User: The target is an AMP-binding enzyme C-terminal domain-containing protein from an unclassified Streptomyces.

Target sequence: MDEVAAALRDLPGLKDIAVVSVPAPGAEGNRICAAYVPLPGSGPTPAQLRTALAAKLPQYMLPSQWRAYESLPLNANGKIDHLAVRQAFLNERIG

Starting nanobody, numbered sequentially: QVQLVESGGGLVQAGGSLRLSCAASGFIDSLGGSHWYRQAPGKEREWVAAISRSLGLTHYADSVKGRFTISRDNAKNTVYLQMNSLKPEDTAVYYCNVKAGISYLDYERYWGQGTQVTVSS

Predicted starting complex, target first:
């Protein structure tokens, strides 16, 4: 997870990022999900971002789902609320 | 702690060029990509350009694409912004910004003090 977060912080088209681990259907292993806030301009697409990450990370570390936000939720300390981000991905996974 | 120092600002005629530098020091092991922002008087700070530290990617705001070039020297931990074909609308304080990992998945943003760029018509 730290390697994924470090690689995401290096991507130039993203204002903010959060990476979370979400249970896969059947509770056998986890999926990596990335929430992000894009920067303006004609920048890289999610497909281009995944391709760039694949040069640095093994395939199983690549986020399988990307979700764009206008802003990421913050906790009481003003930091990104990773639990809220994880719950948002869980709420959308009806399988 | 990460410290960022911008330099290279100044007064230039429209159509001229300037090169800004942003030198990073301190705990630089967890640095992500580098960004330039600018803030004109009475306006909100706006993003200008970004470069990855290790992925070979750049990204530019539409208002500067084709005129500005961001680059880096990893040995010096320095990022540059080459600004060509400058317009009066480019007048602003320019700031560099990085994210640095601080624990597990958290990061902090670090800002330089800024460098003034003034483009006269």
């Amino acid at each position: 997870m730290d390697e994924v977060a470090a690689a995401l912080r290096d991507l130039p088209g993203l204002k903010d990022i959060a990476v979370v681990s979400v249970p896969a259907p059947g509770a056998e292993g986890n999926r990596i999900c990335a929430a992000y806030v894009p920067l303006p301009g004609s920048g890289p697409t999610p497909a281009q971002l995944r391709t760039a990450l694949a040069a640095k990370l093994p395939q199983y570390m690549l986020p399988s789902q990307w979700r764009a936000y206008e802003s990421l939720p913050l906790n009481a300390n003003g930091k990104i609320d990773h639990l809220a981000v994880r719950q948002a991905f869980l709420n959308e996974r009806i399988g | 702690q990460v410290q960022l120092v911008e330099s290279g600002g100044g007064l230039v005629q429209a159509g001229g060029s300037l090169r800004l530098s942003c030198a990073a020091s301190g705990f630089i092991d967890s640095l992500g990509g580098s960004h330039w922002y600018r803030q004109a008087p009475g306006k909100e700070r706006e993003w200008v350009a970004a470069i990855s530290r290790s992925l070979g990617l750049t990204h530019y705001a539409d208002s500067v694409k084709g005129r500005f070039t961001i680059s880096r020297d990893n040995a010096k931990n320095t990022v540059y912004l080459q600004m060509n074909s400058l317009k009066p609308e480019d007048t602003a304080v320019y700031y560099c910004n990085v994210k640095a990992g601080i624990s597990y998945l958290d990061y902090e943003r670090y800002w330089g003090q800024g460098t003034q760029v003034t483009v006269s018509s």

Reply: All structures and binding effects here are computed predictions, not experimental measurements.

User: What happens if the binder's glycine 33 goes to alanine and leucine 105 to isoleucine?

Reply: This candidate outperforms the start in silico and becomes the parent. Ala33 in CDR1 keeps its backbone hydrogen bond with target Arg9 and trades one to Asp10 for packing. Ile105 in CDR3 leaves target Met1 and Val19 and only grazes His82. Nearby, CDR3 gains backbone bonds to target Arg9 and Asp2 while losing bonds to Lys15 and Ile17. Neither change can be credited alone.

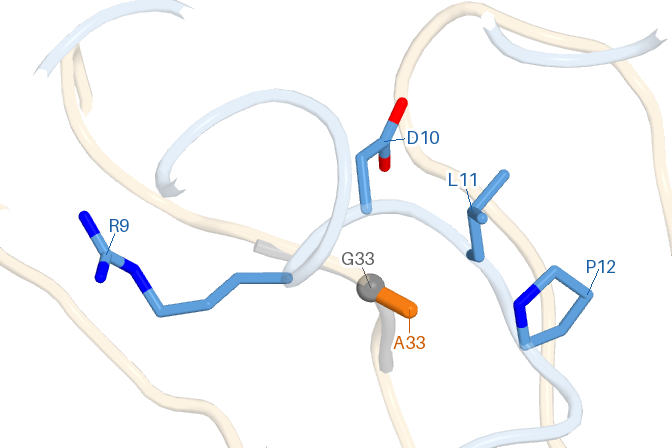
Glycine 33 to alanine beside target Arg9 and Asp10, with old side chains gray, new ones orange and target residues blue. In every panel, a dashed line is a polar contact in that particular model; the text follows the consensus of the predictions, so the two can differ.

User: What about alanine 33 back to glycine, with arginine 53 to lysine?

Reply: It is predicted to bind worse. Lys53 in CDR2 preserves the backbone bond to target Asp10, but Gly33 has no methyl to rest against that residue, which may explain the decline. Binder Ser103 also loses its bond to target Arg9.

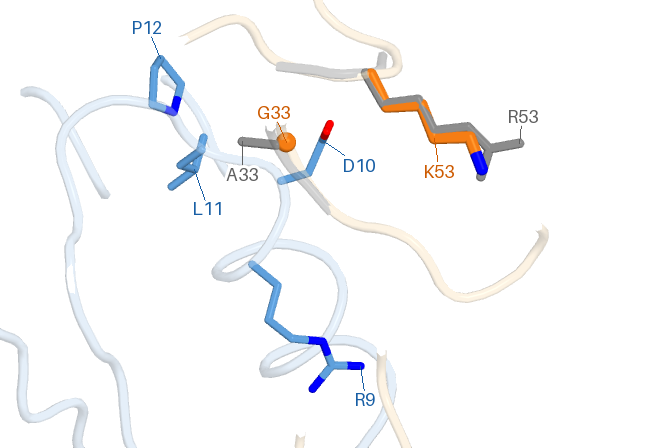
Alanine 33 to glycine and arginine 53 to lysine, near target Arg9 and Asp10.

User: Serine 54 to asparagine and leucine 57 to isoleucine?

Reply: The pair underperforms in silico. In CDR2, Asn54 still hydrogen-bonds to target Asp10, and Ile57 still meets target Pro12. A distant salt bridge from binder Glu108 to target Lys79 disappears, but the local contacts offer no clear explanation.

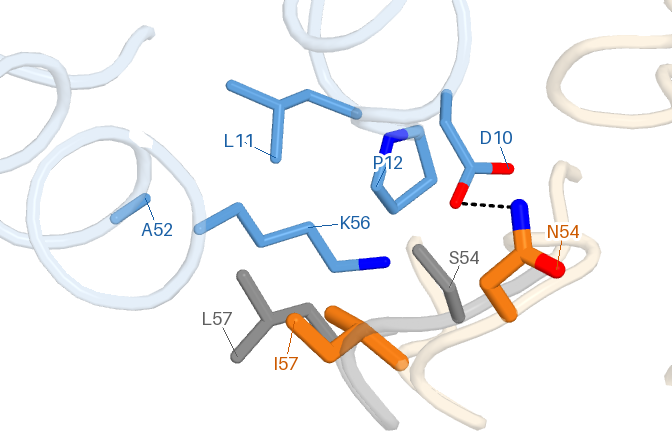
Serine 54 to asparagine and leucine 57 to isoleucine, with target Asp10, Pro12 and Lys56.

User: How about serine 52 to arginine and tyrosine 104 to isoleucine?

Reply: Predicted binding is far worse, and the binder has no reliable placement. In the parent, little Ser52 sits against target Asp10, where arginine may not fit. Tyr104 lies against target Met1 and Asp2, so its replacement could also contribute.

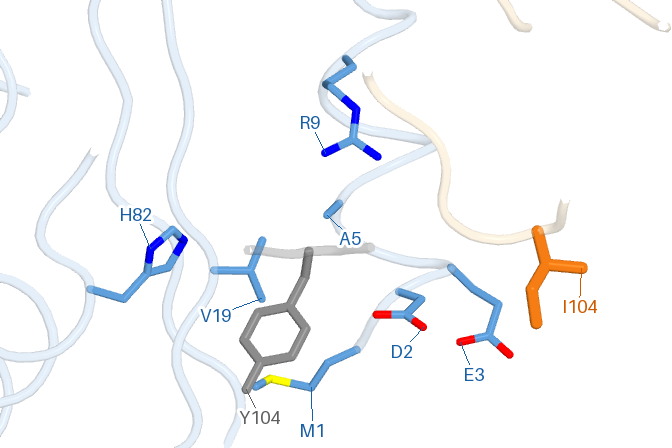
Tyrosine 104 to isoleucine, overlaid on the parent's pose near target Met1, Asp2 and His82.

User: Serine 54 to glutamate, plus isoleucine 102 to leucine?

Reply: The prediction is essentially unchanged, so the parent stays. Glu54 forms a salt bridge with target Lys56 but replaces serine's side-chain bond to Asp10 with a nearby like charge, and these effects may cancel. Leu102, like isoleucine, just brushes target Asp2.

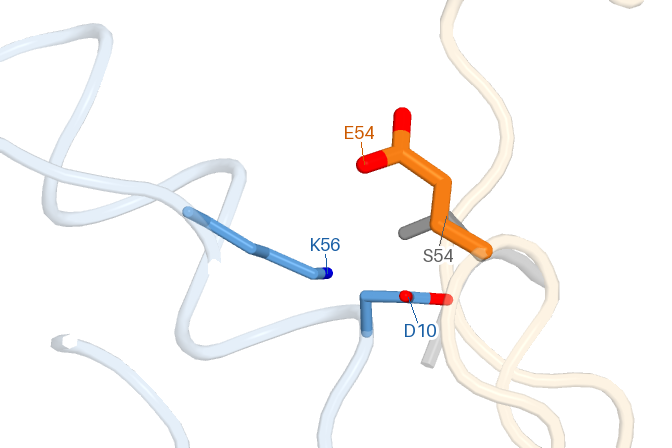
Serine 54 to glutamate, with target Asp10 and Lys56.

User: In CDR3, what of glycine 101 to leucine, isoleucine 102 to valine and tyrosine 104 to arginine?

Reply: This candidate is predicted to bind worse. Leu101 leans on target Arg9, but the backbone bonds from binder positions 101 and 103 to that residue vanish. Val102 only skims target Lys79. Arg104 touches target Asp2 without forming a salt bridge, and gives up tyrosine's contacts with Met1 and His82. The longer side chains may suit this loop poorly.

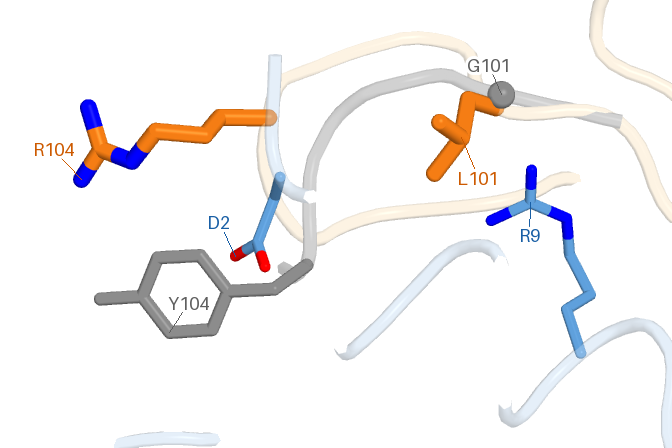
Tyrosine 104 to arginine and glycine 101 to leucine near target Asp2 and Arg9, with the parent overlaid on the new pose.

User: Serine 52 to proline, arginine 53 to lysine and serine 54 to aspartate?

Reply: Together they underperform badly in silico, leaving the binding position uncertain. All three parent residues contact target Asp10. Proline could distort this turn, and aspartate could repel Asp10, though neither effect is isolated.

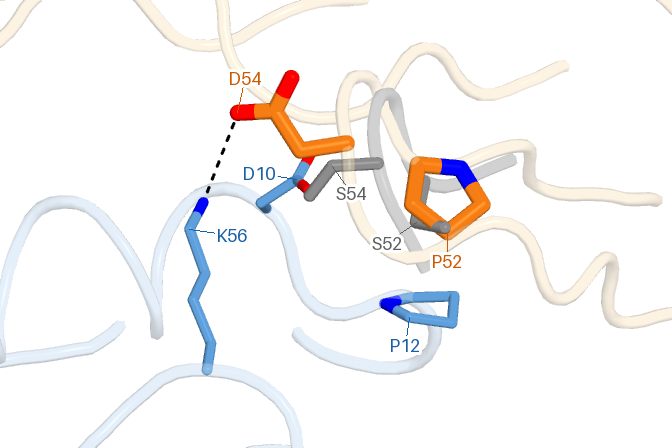
Serine 54 to aspartate and serine 52 to proline, with target Asp10, Pro12 and Lys56.

User: Glycine 101 to alanine and tyrosine 104 to glycine?

Reply: This one is predicted to bind better and becomes the parent. Ala101 exchanges a backbone bond for a faint touch on target Arg9, and Gly104 keeps little of tyrosine's contact. However, binder Ile105 now rests on target Met1 and Ala5, and binder Lys99 gains a bond to target Leu14's backbone. Removing the ring may let CDR3 settle more snugly.

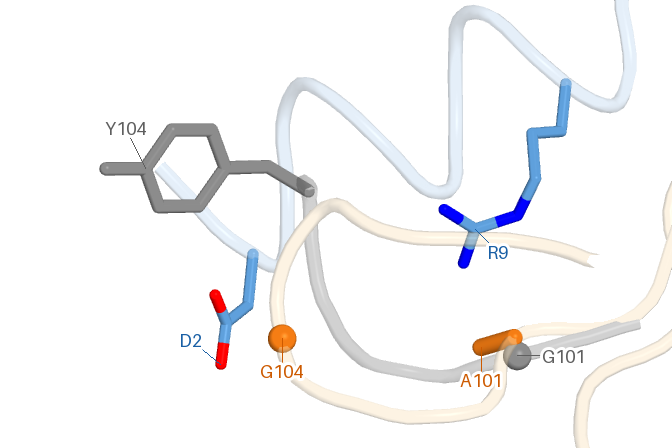
Tyrosine 104 to glycine and glycine 101 to alanine near target Asp2 and Arg9, with the previous parent overlaid on the new pose.

User: Serine 34 to valine and serine 54 to lysine?

Reply: In silico it is about level with the parent, which stays. Binder position 34 makes no lasting target contact either way. Lys54 lies along target Asp10 and Lys56 and loses serine's side-chain bond to Asp10, but binder Ser52 gains bonds there, perhaps compensating.

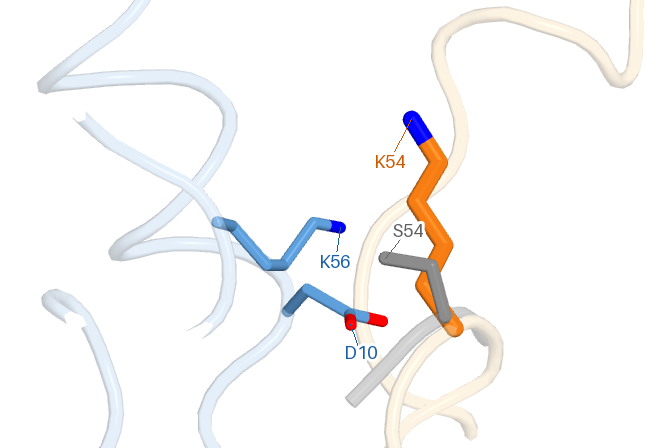
Serine 54 to lysine, with target Asp10 and Lys56.

User: Serine 52 to phenylalanine, lysine 99 to tyrosine and alanine 101 to aspartate?

Reply: It is predicted to bind far worse, with no dependable docking. Phenylalanine may crowd target Asp10, while tyrosine lacks the amine with which Lys99 can reach the backbone of target Leu14 and Lys15. Asp101 introduces a charge where alanine only grazed target Arg9. Any of these could contribute.

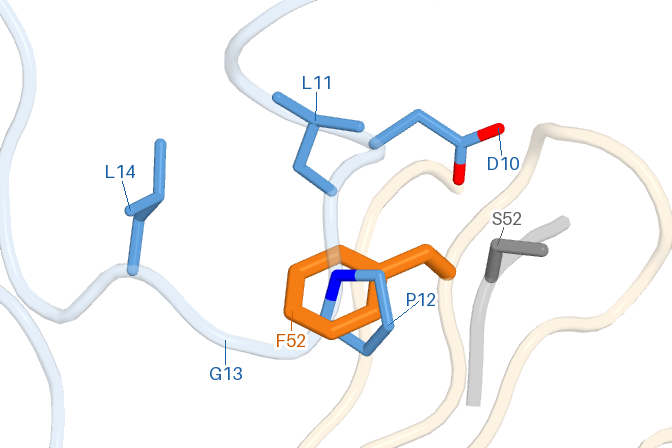
Serine 52 to phenylalanine, overlaid on the parent's pose near target Asp10 and Pro12.

User: Serine 52 to methionine and leucine 55 to isoleucine?

Reply: These underperform by a wide margin in silico, and no trustworthy complex emerges. Isoleucine's branching could disturb Leu55's contact with target Lys56. Still, every replacement of binder Ser52 so far accompanies a large decline, suggesting tight space beside target Asp10.

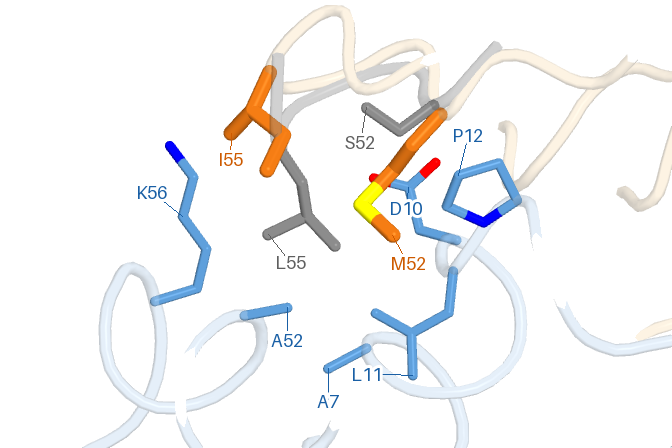
Leucine 55 to isoleucine and serine 52 to methionine, overlaid on the parent's pose near target Asp10 and Lys56.

User: Serine 34 to valine, leucine 55 to phenylalanine and arginine 109 to lysine?

Reply: The candidate outperforms the parent in silico, and all three changes carry forward. Where leucine met only target Lys56, Phe55 also reaches Ala7, Asp10, Leu11 and Leu53, a largely nonpolar patch suited to an aromatic ring. Val34 stays off the interface, and Lys109 preserves the salt bridge with target Asp16 and the bond to Lys15's backbone. Phe55 is the likeliest cause, though it is not tested alone.

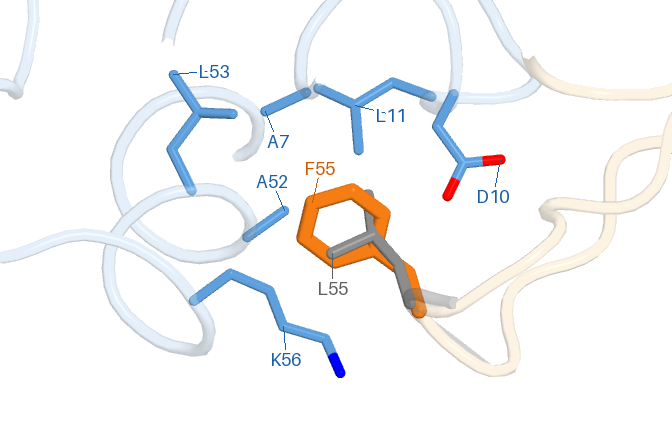
Leucine 55 to phenylalanine among target Ala7, Asp10, Leu11, Leu53 and Lys56.

User: Serine 54 to tyrosine and leucine 57 to isoleucine?

Reply: Predicted binding is worse. Tyr54 keeps the backbone bonds to target Asp10 and Lys56 but swaps serine's side-chain bond for packing. Ile57 still touches target Pro12. Both candidates carrying Ile57 decline, so its shape may matter, although position 54 changes in both too.

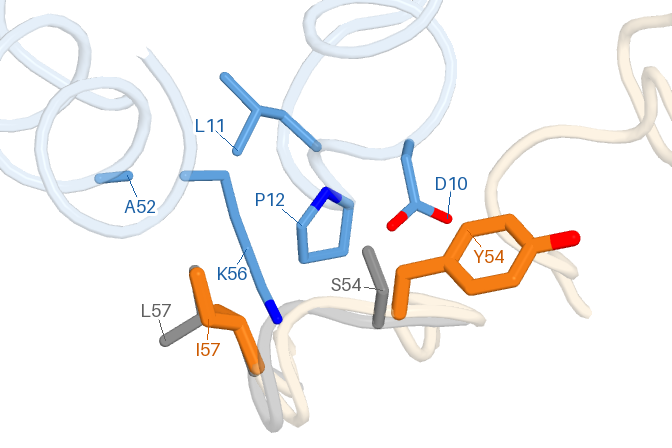
Serine 54 to tyrosine and leucine 57 to isoleucine, with target Asp10, Pro12 and Lys56.

User: Isoleucine 105 to threonine and tyrosine 107 to asparagine?

Reply: This pair is predicted to bind much worse. Tyr107 nestles against target Arg9, Ile17 and Ile80 and hydrogen-bonds to Asp16 and Ile17's backbone. The shorter Asn107 retains only the Arg9 contact, and Thr105 loses target His82. Binder Glu108's salt bridge also goes, suggesting that CDR3 loses an anchor.

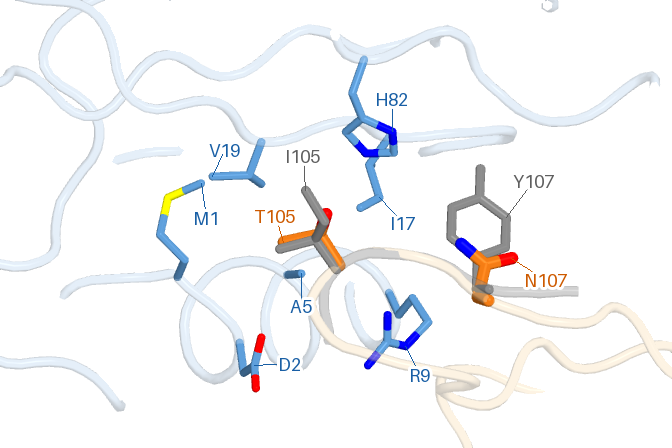
Isoleucine 105 to threonine and tyrosine 107 to asparagine, with target Met1, Arg9, Ile17 and His82.

User: Alanine 33 to isoleucine, phenylalanine 55 to leucine and alanine 101 to isoleucine?

Reply: It underperforms severely in silico, without a credible binding arrangement. Earlier parents tolerate Leu55, so losing the ring is probably not the whole cause. Isoleucine may be too bulky at binder position 33, whose backbone bonds to target Arg9 and Asp10, or at 101, beside Arg9.

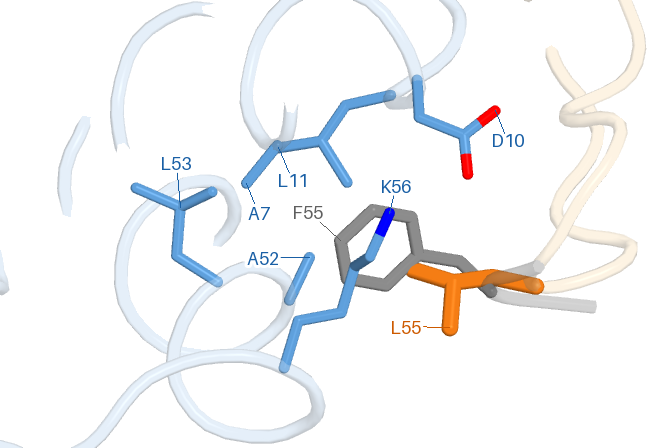
Phenylalanine 55 to leucine, with target Ala7, Leu11, Leu53 and Lys56.

User: Isoleucine 105 to valine, aspartate 106 to proline and glutamate 108 to arginine?

Reply: Binding is predicted to be far worse. None of the new residues holds a target contact, so Ile105's packing, Asp106's bond to target His82 and Glu108's bridge to target Lys79 all vanish. Proline may reshape the loop, and arginine could repel Lys79.

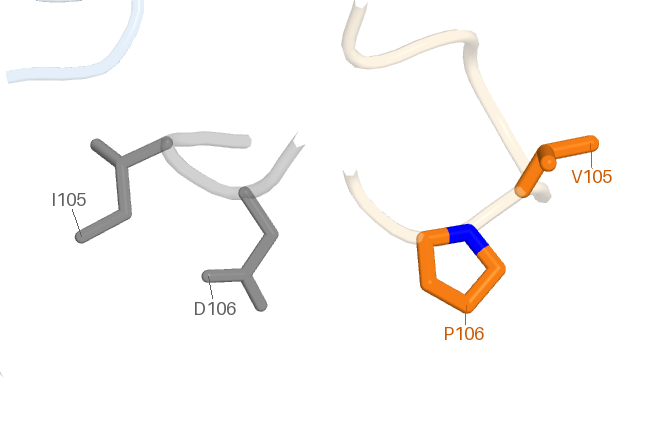
Isoleucine 105 to valine and aspartate 106 to proline, with the parent overlaid on the new pose and no target residue close enough to draw.

User: Which design is best overall, and what does this target want?

Reply: The candidate that introduces Phe55 is best, with a confident modelled interface and far better predicted binding than the start. It carries Ala33, Val34, Phe55, Ala101, Gly104, Ile105 and Lys109.

Its sequence: QVQLVESGGGLVQAGGSLRLSCAASGFIDSLGAVHWYRQAPGKEREWVAAISRSFGLTHYADSVKGRFTISRDNAKNTVYLQMNSLKPEDTAVYYCNVKAAISGIDYEKYWGQGTQVTVSS

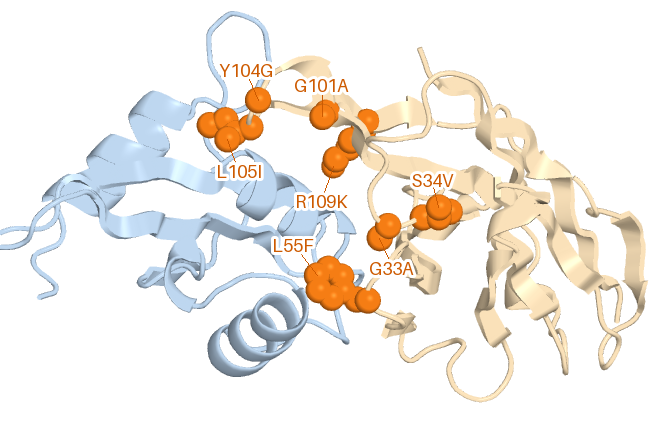
The final complex, with the target pale blue, the binder pale orange and side chains that differ from the start as orange spheres.

The predictions favor small binder residues, Ala33 and Ser52, against the target's Arg9 and Asp10 stretch, with Leu57 on target Pro12 and aromatic Phe55 on the patch around target Leu11 and Leu53. Binder position 54 tolerates serine, glutamate or lysine.

In CDR3, they favor compact residues at 101 and 104, nonpolar Ile105 against target Met1 and Ala5, and Tyr107 for both packing and hydrogen bonds. Binder Lys99 and a positive residue at 109 serve the target's Leu14 to Asp16 stretch, while binder Asp106 and Glu108 pair with target His82 and Lys79.

Since the changes come in groups, the cautions are inferences: avoid bulk at binder positions 33, 52 and 101, proline at 52 or 106, a short side chain at 107 and charge reversal at 108.